User: What surface of bacterial SsrA-binding protein does this 94-residue minibinder cover?

Target: MKVIATNKRAYFDYEILETYEAGLELFGFEVKSIKTGHANLGGSFIVIQAKTAGSPEAWLLNAHIPPYQPKNTPASFDPYRTRRLLLHKSEIRELIGKSAQKGLTLVPLRVYNKGARIKIEFGLSRHKKKEDKRETIKERETKREIDRYK

Starting binder: QSIRKEFLKNLKKVAKKFLGPEDEDEFDEDEVHQLFQALLQNALDLLLDAKFNKKEKKKFNPIIALIKFGISGGPDSKKEARKVLKKILKAFQQ

Predicted complex (target, then binder):
């Protein structure tokens, strides 16, 4: 296993209760880019989309994976595009149940090579609630995220 | 355009639960979690089904971050949950 990217912010902000592993649905030029060390999980999210028809789907939002060779990729390609997590439907249903508990959410942690495949590790997590009035710190960090997207 | 209006409408519905008169009730983490979970699903329905372009997706990232903060137990009080909702409103209107 070779770790390519670590979401360091997640380990600072969250208590990680359980960890899970999924595949990622990627283009070939994204796979090559990750394998050469180019991925950034900062500011990314894992979400589960509930659907009225069909099975729920799990997504990685706002992760940065540049194309390996930009000249050989479609001009419309978005390095921040929404990407599907590859999980069995039963695994997604289990995660829905677990993340429905109050104060819990799914957080991307690491992207790595596992054999010939790219995997993402994510955690069932809750925001740390330390005695040191972390609310003020978290509000500043949240404000910084908003300012970053302006 | 209509996506923005739909999200704002749903955000206002949810915010009514927290922006009422000064209610000194206990902070209910489960209520806050459920509130922000509903907001997340509304945002995802709009974002993923509408296939937002690159600029629209970037505008939603800070909103998703604020929603996830609310879901994960970040706010420690009803007052702080209101602040998060106000920040979401501000970010969405810009």
């Amino acid at each position: 296993m070779k770790v390519i990217a670590t979401n360091k912010r997640a380990y600072f902000d969250y208590e990680i209760l359980e960890t899970y592993e999924a595949g990622l649905e990627l283009f070939g030029f994204e796979v090559k880019s990750i394998k050469t060390g180019h991925a950034n999980l900062g500011g990314s999210f894992i979400v589960i989309q509930a659907k009225t028809a069909g099975s729920p789907e799990a997504w990685l939002l706002n992760a940065h994976i540049p194309p390996y060779q930009p000249k050989n990729t479609p001009a419309s390609f978005d390095p921040y595009r929404t990407r599907r997590l590859l999980l069995h439907k039963s695994e997604i249903r289990e995660l829905i149940g677990k993340s429905a508990q109050k104060g819990l959410t799914l957080v991307p942690l690491r992207v790595y090579n596992k054999g010939a495949r790219i995997k993402i590790e994510f955690g069932l997590s809750r925001h740390k609630k330390k005695e040191d009035k972390r609310e003020t710190i978290k509000e500043r960090e949240t404000k910084r995220e908003i300012d970053r997207y302006k | 355009q209509s996506i923005r209006k739909e999200f704002l409408k749903n955000l206002k519905k949810v915010a009514k639960k927290f922006l009422g008169p000064e209610d000194e009730d206990e902070f209910d983490e489960d209520e806050v979690h459920q509130l922000f979970q509903a907001l997340l699903q509304n945002a995802l329905d709009l974002l993923l089904d509408a296939k937002f372009n690159k600029k629209e997706k970037k505008k939603f990232n800070p909103i998703i971050a604020l929603i996830k903060f609310g879901i994960s137990g970040g706010p420690d009080s009803k007052k702080e949950a209101r602040k998060v909702l106000k920040k979401i409103l501000k970010a969405f209107q810009q």

Advisor: Its second and third helices cover target strands bearing F45, V47, W59 and H127, and reach target loops around D78, K102 and K129. All structures and outcomes here are model predictions, untested by experiment.

User: Each trial mutates the baseline, the best binder so far. Is Q37M+L66M+D76L likely to gain or lose affinity?

Advisor: Likely to lose a great deal, with no reliable pose. Methionine cannot replace Q37's hydrogen bond to the target's S99 backbone, nor leucine D76's salt bridge to target K129. Binder L66 only grazes target I146.

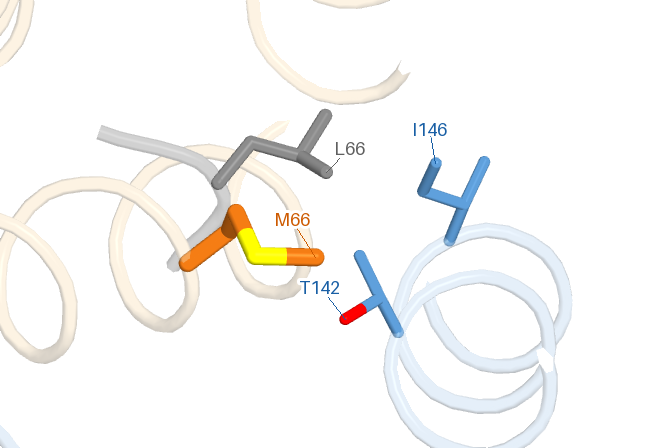
L66M overlaid on the earlier pose near target T142 and I146, with the old side chain gray, the new orange and target residues blue. Here and below, any dashes link polar atoms that lie close in one sampled model; the text goes by what most predictions agree on, which may be fewer bonds.

User: Is D30S+I64L+S77E predicted to improve on the baseline?

Advisor: No, a predicted step backward. The smaller S30 largely loses its packing on target K102, L64 still meets target F45, and E77 just brushes target H127. The binder shifts, and its H33 loses hydrogen bonds to the target backbone.

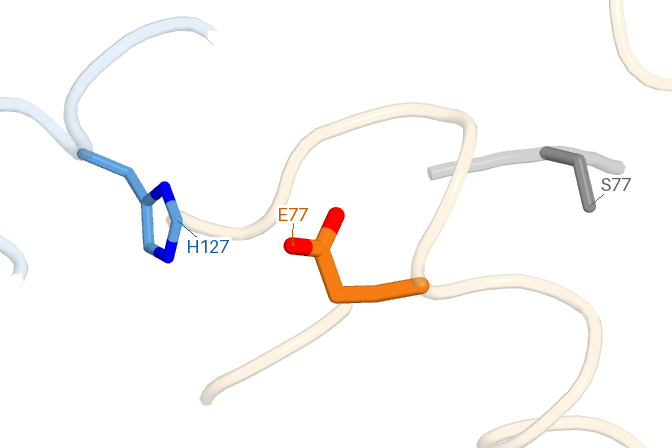
S77E near target H127, with the old binder overlaid on the new pose.

User: Does L44M+L66F bind more tightly?

Advisor: No, far less tightly in the prediction. In the baseline, helix 2's L44 rests on target V47 and Q49. Both replacements stay hydrophobic, yet no dependable pose emerges, so shape may matter.

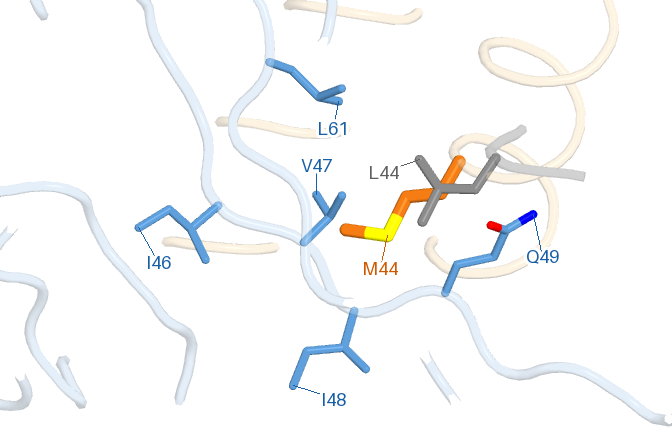
L44M overlaid on the earlier pose near target V47 and Q49.

User: Should L44A+G73A gain or lose affinity?

Advisor: A large loss is expected. The short A44 keeps target V47 but no longer reaches Q49. The binder's loop at 73 loses its backbone hydrogen bond to target K129, and the pose moves. Either mutation could be responsible.

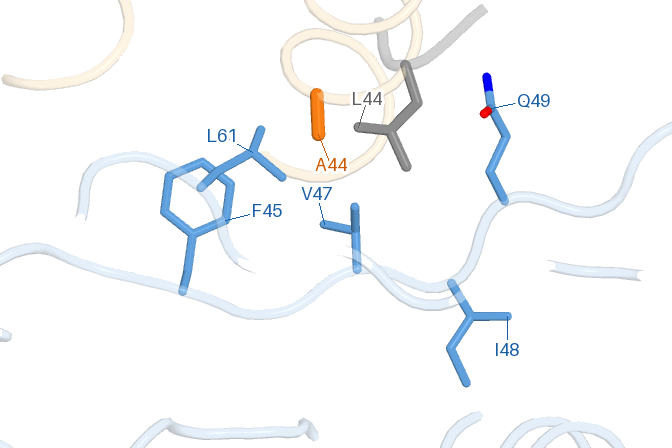
L44A beside target V47 and Q49.

User: Is F69K+K83I an improvement?

Advisor: No, a big predicted setback, without a trustworthy pose. Helix 3's F69 lies against target H127, and a flexible, charged lysine probably replaces that ring poorly. Binder K83 has no consistent target contact.

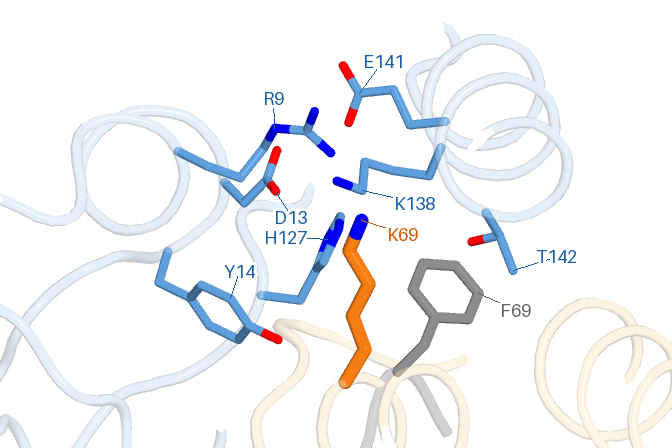
F69K overlaid on the earlier pose near target Y14 and H127.

User: Would L66F+K87W bind more tightly?

Advisor: No, predicted binding is much weaker, and the pose is uncertain. Binder L66 hardly meets the target and K87 makes no lasting contact, so lost contacts don't explain this.

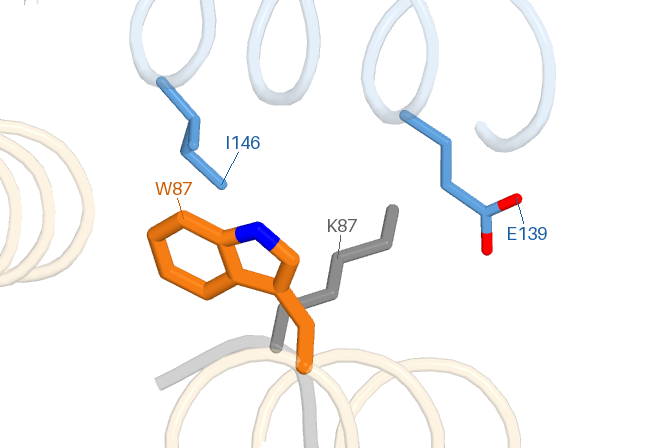
K87W overlaid on the earlier pose near target E139 and I146.

User: Does E29P+D49N gain or lose affinity?

Advisor: It likely loses heavily, with no credible pose. Proline removes E29's salt bridge to target K129 and may distort helix 2. Binder D49 only skims target Q49.

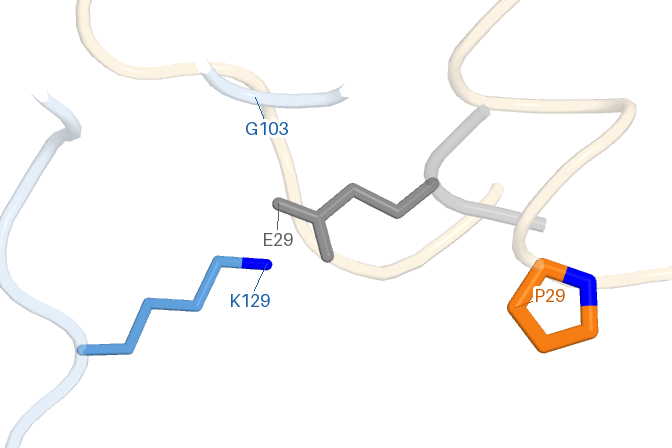
E29P overlaid on the earlier pose near target G103 and K129.

User: Does K54P+K57R+K86F improve on the baseline?

Advisor: Yes, a predicted improvement, and it becomes the baseline. On helix 3, K57 only grazes target D78, whereas R57 forms a salt bridge with it. P54 packs on that aspartate as the lysine did, and position 86 still has no steady contact. Arginine's broad charged group suits a carboxylate and plausibly helps, though it isn't tested alone.

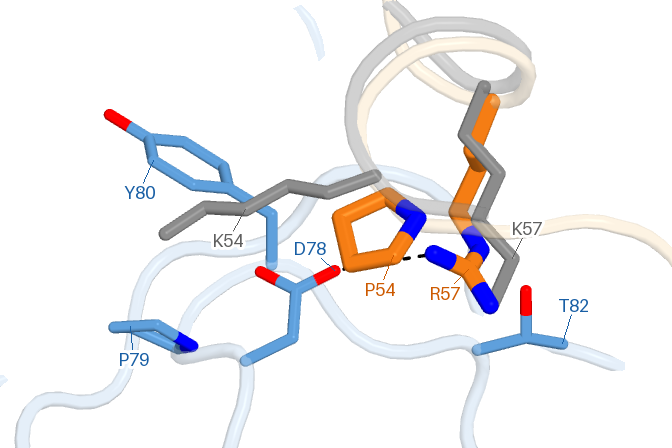
K57R and K54P beside target D78, Y80 and T82.

User: Does H33T+K90Y bind more tightly than this baseline?

Advisor: No, much less tightly by prediction, with no reliable pose. Helix 2's H33 hydrogen-bonds to the target backbone around S99 to G103 and packs on K102; threonine is probably too short for that. Replacing binder K90 removes a like charge near target K150, evidently without compensating.

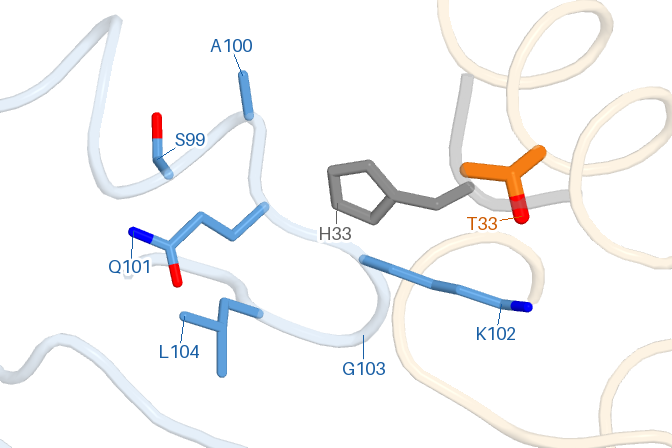
H33T beside target S99 to L104.

User: Is H33D+K68V+G73K likely to gain or lose?

Advisor: Likely to lose affinity. In a shifted pose, D33 keeps target K102 but none of the histidine's hydrogen bonds. V68 trades hydrogen bonds to target I46, T105 and L106 for packing on F45, and K73 loses the backbone bond to target K129.

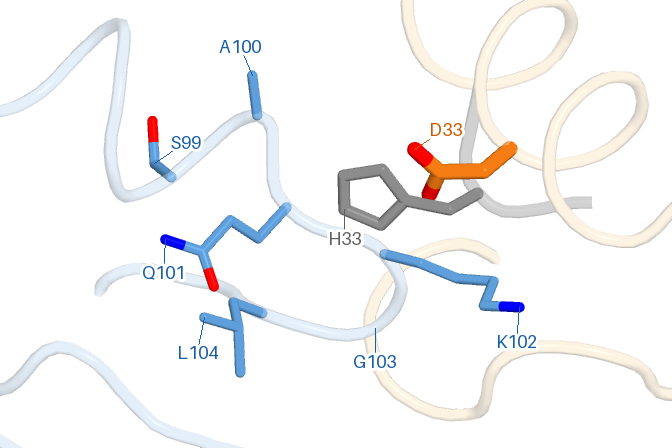
H33D beside target S99 to L104.

User: Is L44Y+Q94W an improvement?

Advisor: No, a major step backward is predicted, and no pose is dependable. Tyrosine may be too bulky for leucine's place against target V47 and Q49. Binder Q94, at the chain's end, has no stable contact.

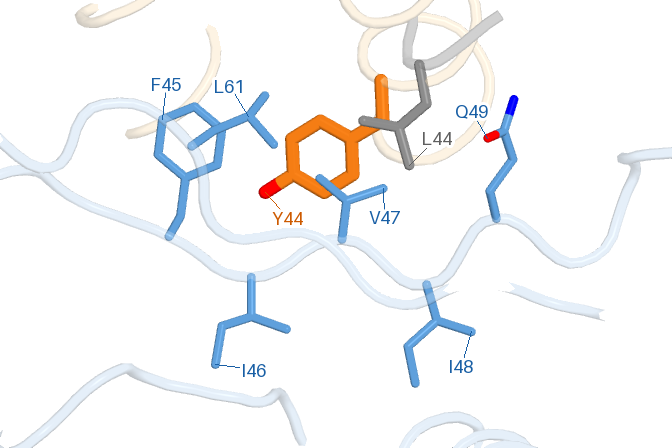
L44Y near target V47, Q49 and L61.

User: Does D45E+P62A+I64E bind more tightly?

Advisor: No, it is modelled as far weaker. Binder I64 covers target F45, but E64 meets target N62 instead as the pose shifts. A charge probably suits that aromatic surface badly. E45 still only brushes target Q49, and A62 loses a faint contact with target Y149.

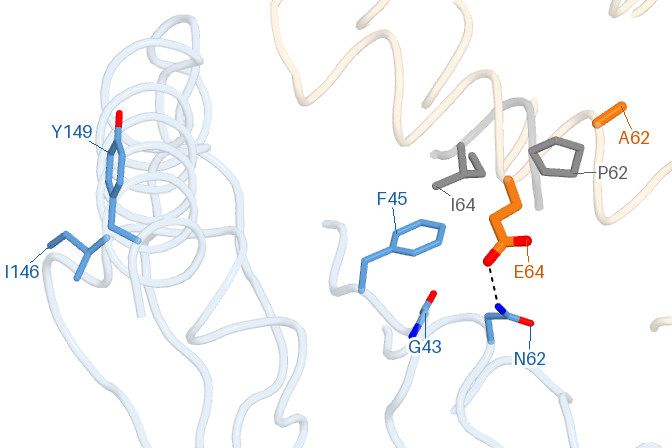
I64E and P62A with target F45, N62 and Y149.

User: Will Q37R+P54K+I71V gain or lose affinity?

Advisor: A loss is expected. R37 keeps the hydrogen bond to target S99, K54 still packs on target D78, and V71 gives up a slight touch on target T105. Binder H33 and K68 each lose a backbone hydrogen bond to the target, but the cause is unclear.

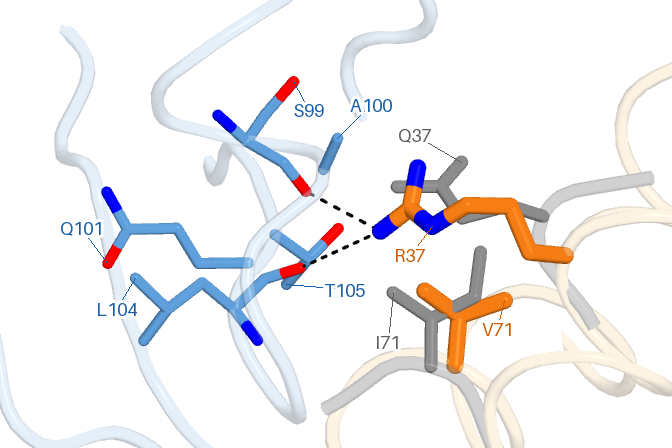
Q37R and I71V near target S99, L104 and T105.

User: Is F69Y+S72Q+G73Y predicted to be better?

Advisor: No, far worse in the model. Y69 leaves target H127. Q72 hydrogen-bonds to target Y14 but loses serine's backbone pairing with H127, while Y73 engages H127 in place of K129. The larger side chains may displace the binder, whose H33 also loses hydrogen bonds.

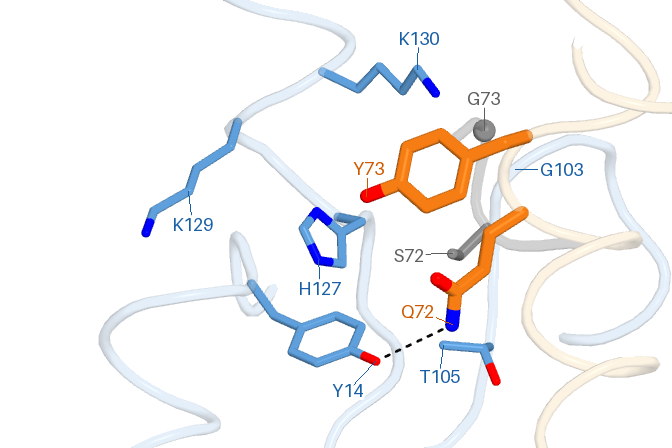
S72Q and G73Y near target Y14, H127 and K129.

User: Does L48V+K90R bind more tightly?

Advisor: No, much less tightly, as computed. Helix 2's L48 spans target Q49, W59 and T82, while valine reaches only W59, suggesting that length matters. Binder R90 makes no steady contact.

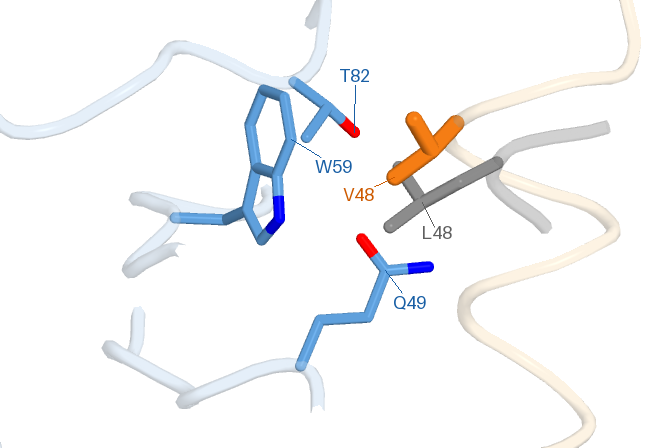
L48V beside target Q49, W59 and T82.

User: Should Q37M+D76S gain or lose affinity?

Advisor: It is predicted to lose a lot. M37 cannot make the hydrogen bond to target S99, and binder H33 loses bonds there as the pose shifts. Binder D76 has no steady contact in this baseline, nor does serine, so suspicion falls on Q37M.

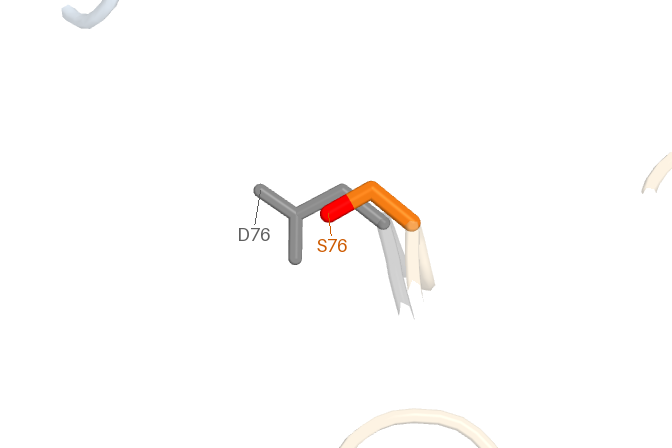
D76S, with the old binder overlaid on the new pose and no target residue near enough to draw.

User: Does R57A+F69H+Q94P improve things?

Advisor: No, a large predicted setback, with no convincing pose. A57 cannot form the salt bridge to target D78, and H69 puts a smaller, more polar ring where phenylalanine meets target H127. Binder Q94 has no regular contact to lose.

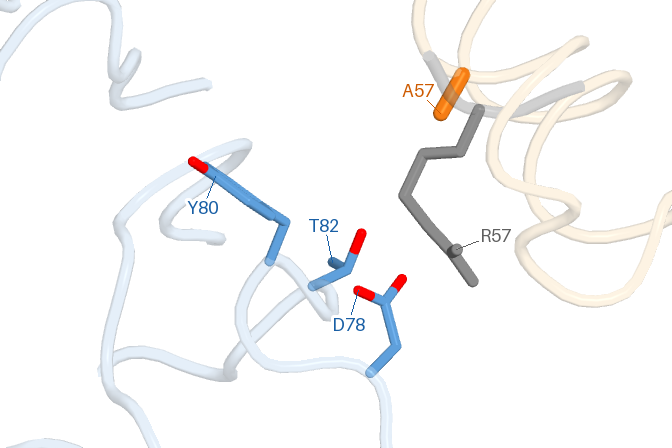
R57A overlaid on the earlier pose near target D78, Y80 and T82.

User: Does K68V+I71V bind more tightly?

Advisor: Yes, more tightly by prediction, and both mutations are kept. V68 exchanges lysine's hydrogen bonds for packing on target F45, beside binder I64 and A65, while V71 still only skims target G103 to T105. Binder L44 gains target W59, though H33 and Q37 lose their bonds to target S99, and L48 loses target Q49. Fuller hydrophobic cover of F45 may outweigh those losses. Each mutation appears earlier in a losing combination, so its companions seem to matter.

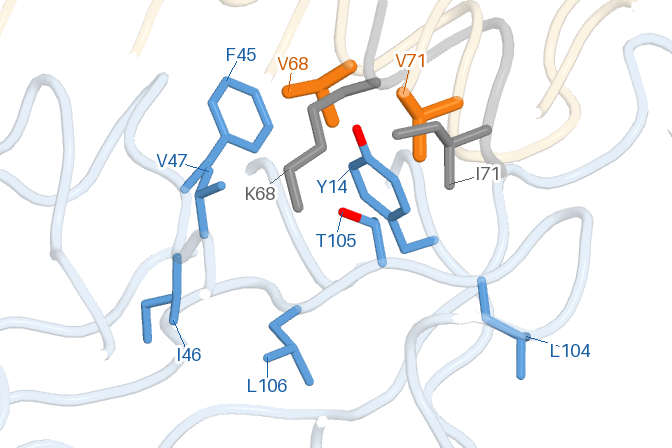
K68V and I71V near target F45, T105 and L106.

User: Which design is best overall?

Advisor: The one carrying K54P+K57R+K68V+I71V+K86F, predicted to bind far better than the start, with a confidently modelled interface.

Final binder: QSIRKEFLKNLKKVAKKFLGPEDEDEFDEDEVHQLFQALLQNALDLLLDAKFNPKERKKFNPIIALIVFGVSGGPDSKKEARKVLFKILKAFQQ

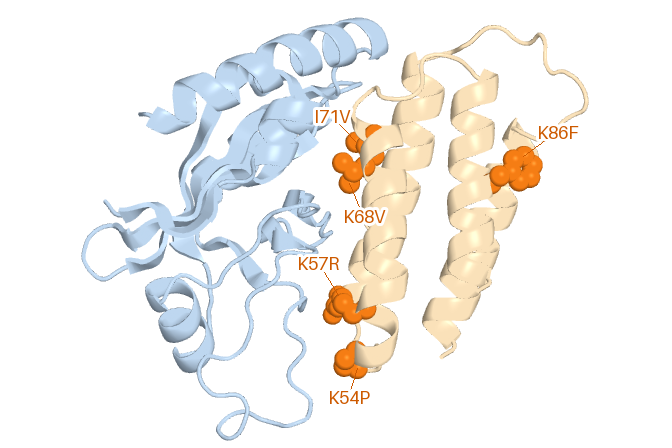
The final complex, with the target pale blue, the binder pale orange and mutated side chains as orange spheres.

User: What does this target want from a binder?

Advisor: The predictions favor hydrophobic cover of its strands: binder I64, A65 and V68 on target F45, and leucines at 40, 44, 47 and 48 across target V47, W59 and L61. Around that core, they favor binder R57 against target D78, F69 against target H127, and hydrogen bonds to the target backbone from H33, Q41, N61 and S72. In the final model, binder D76 also pairs with target K129.

They disfavor variants that put a charge at binder position 64, shorten 48, or replace L44, H33, Q37, L66, F69 or G73. Since every trial combines mutations, these single-position preferences remain inferences.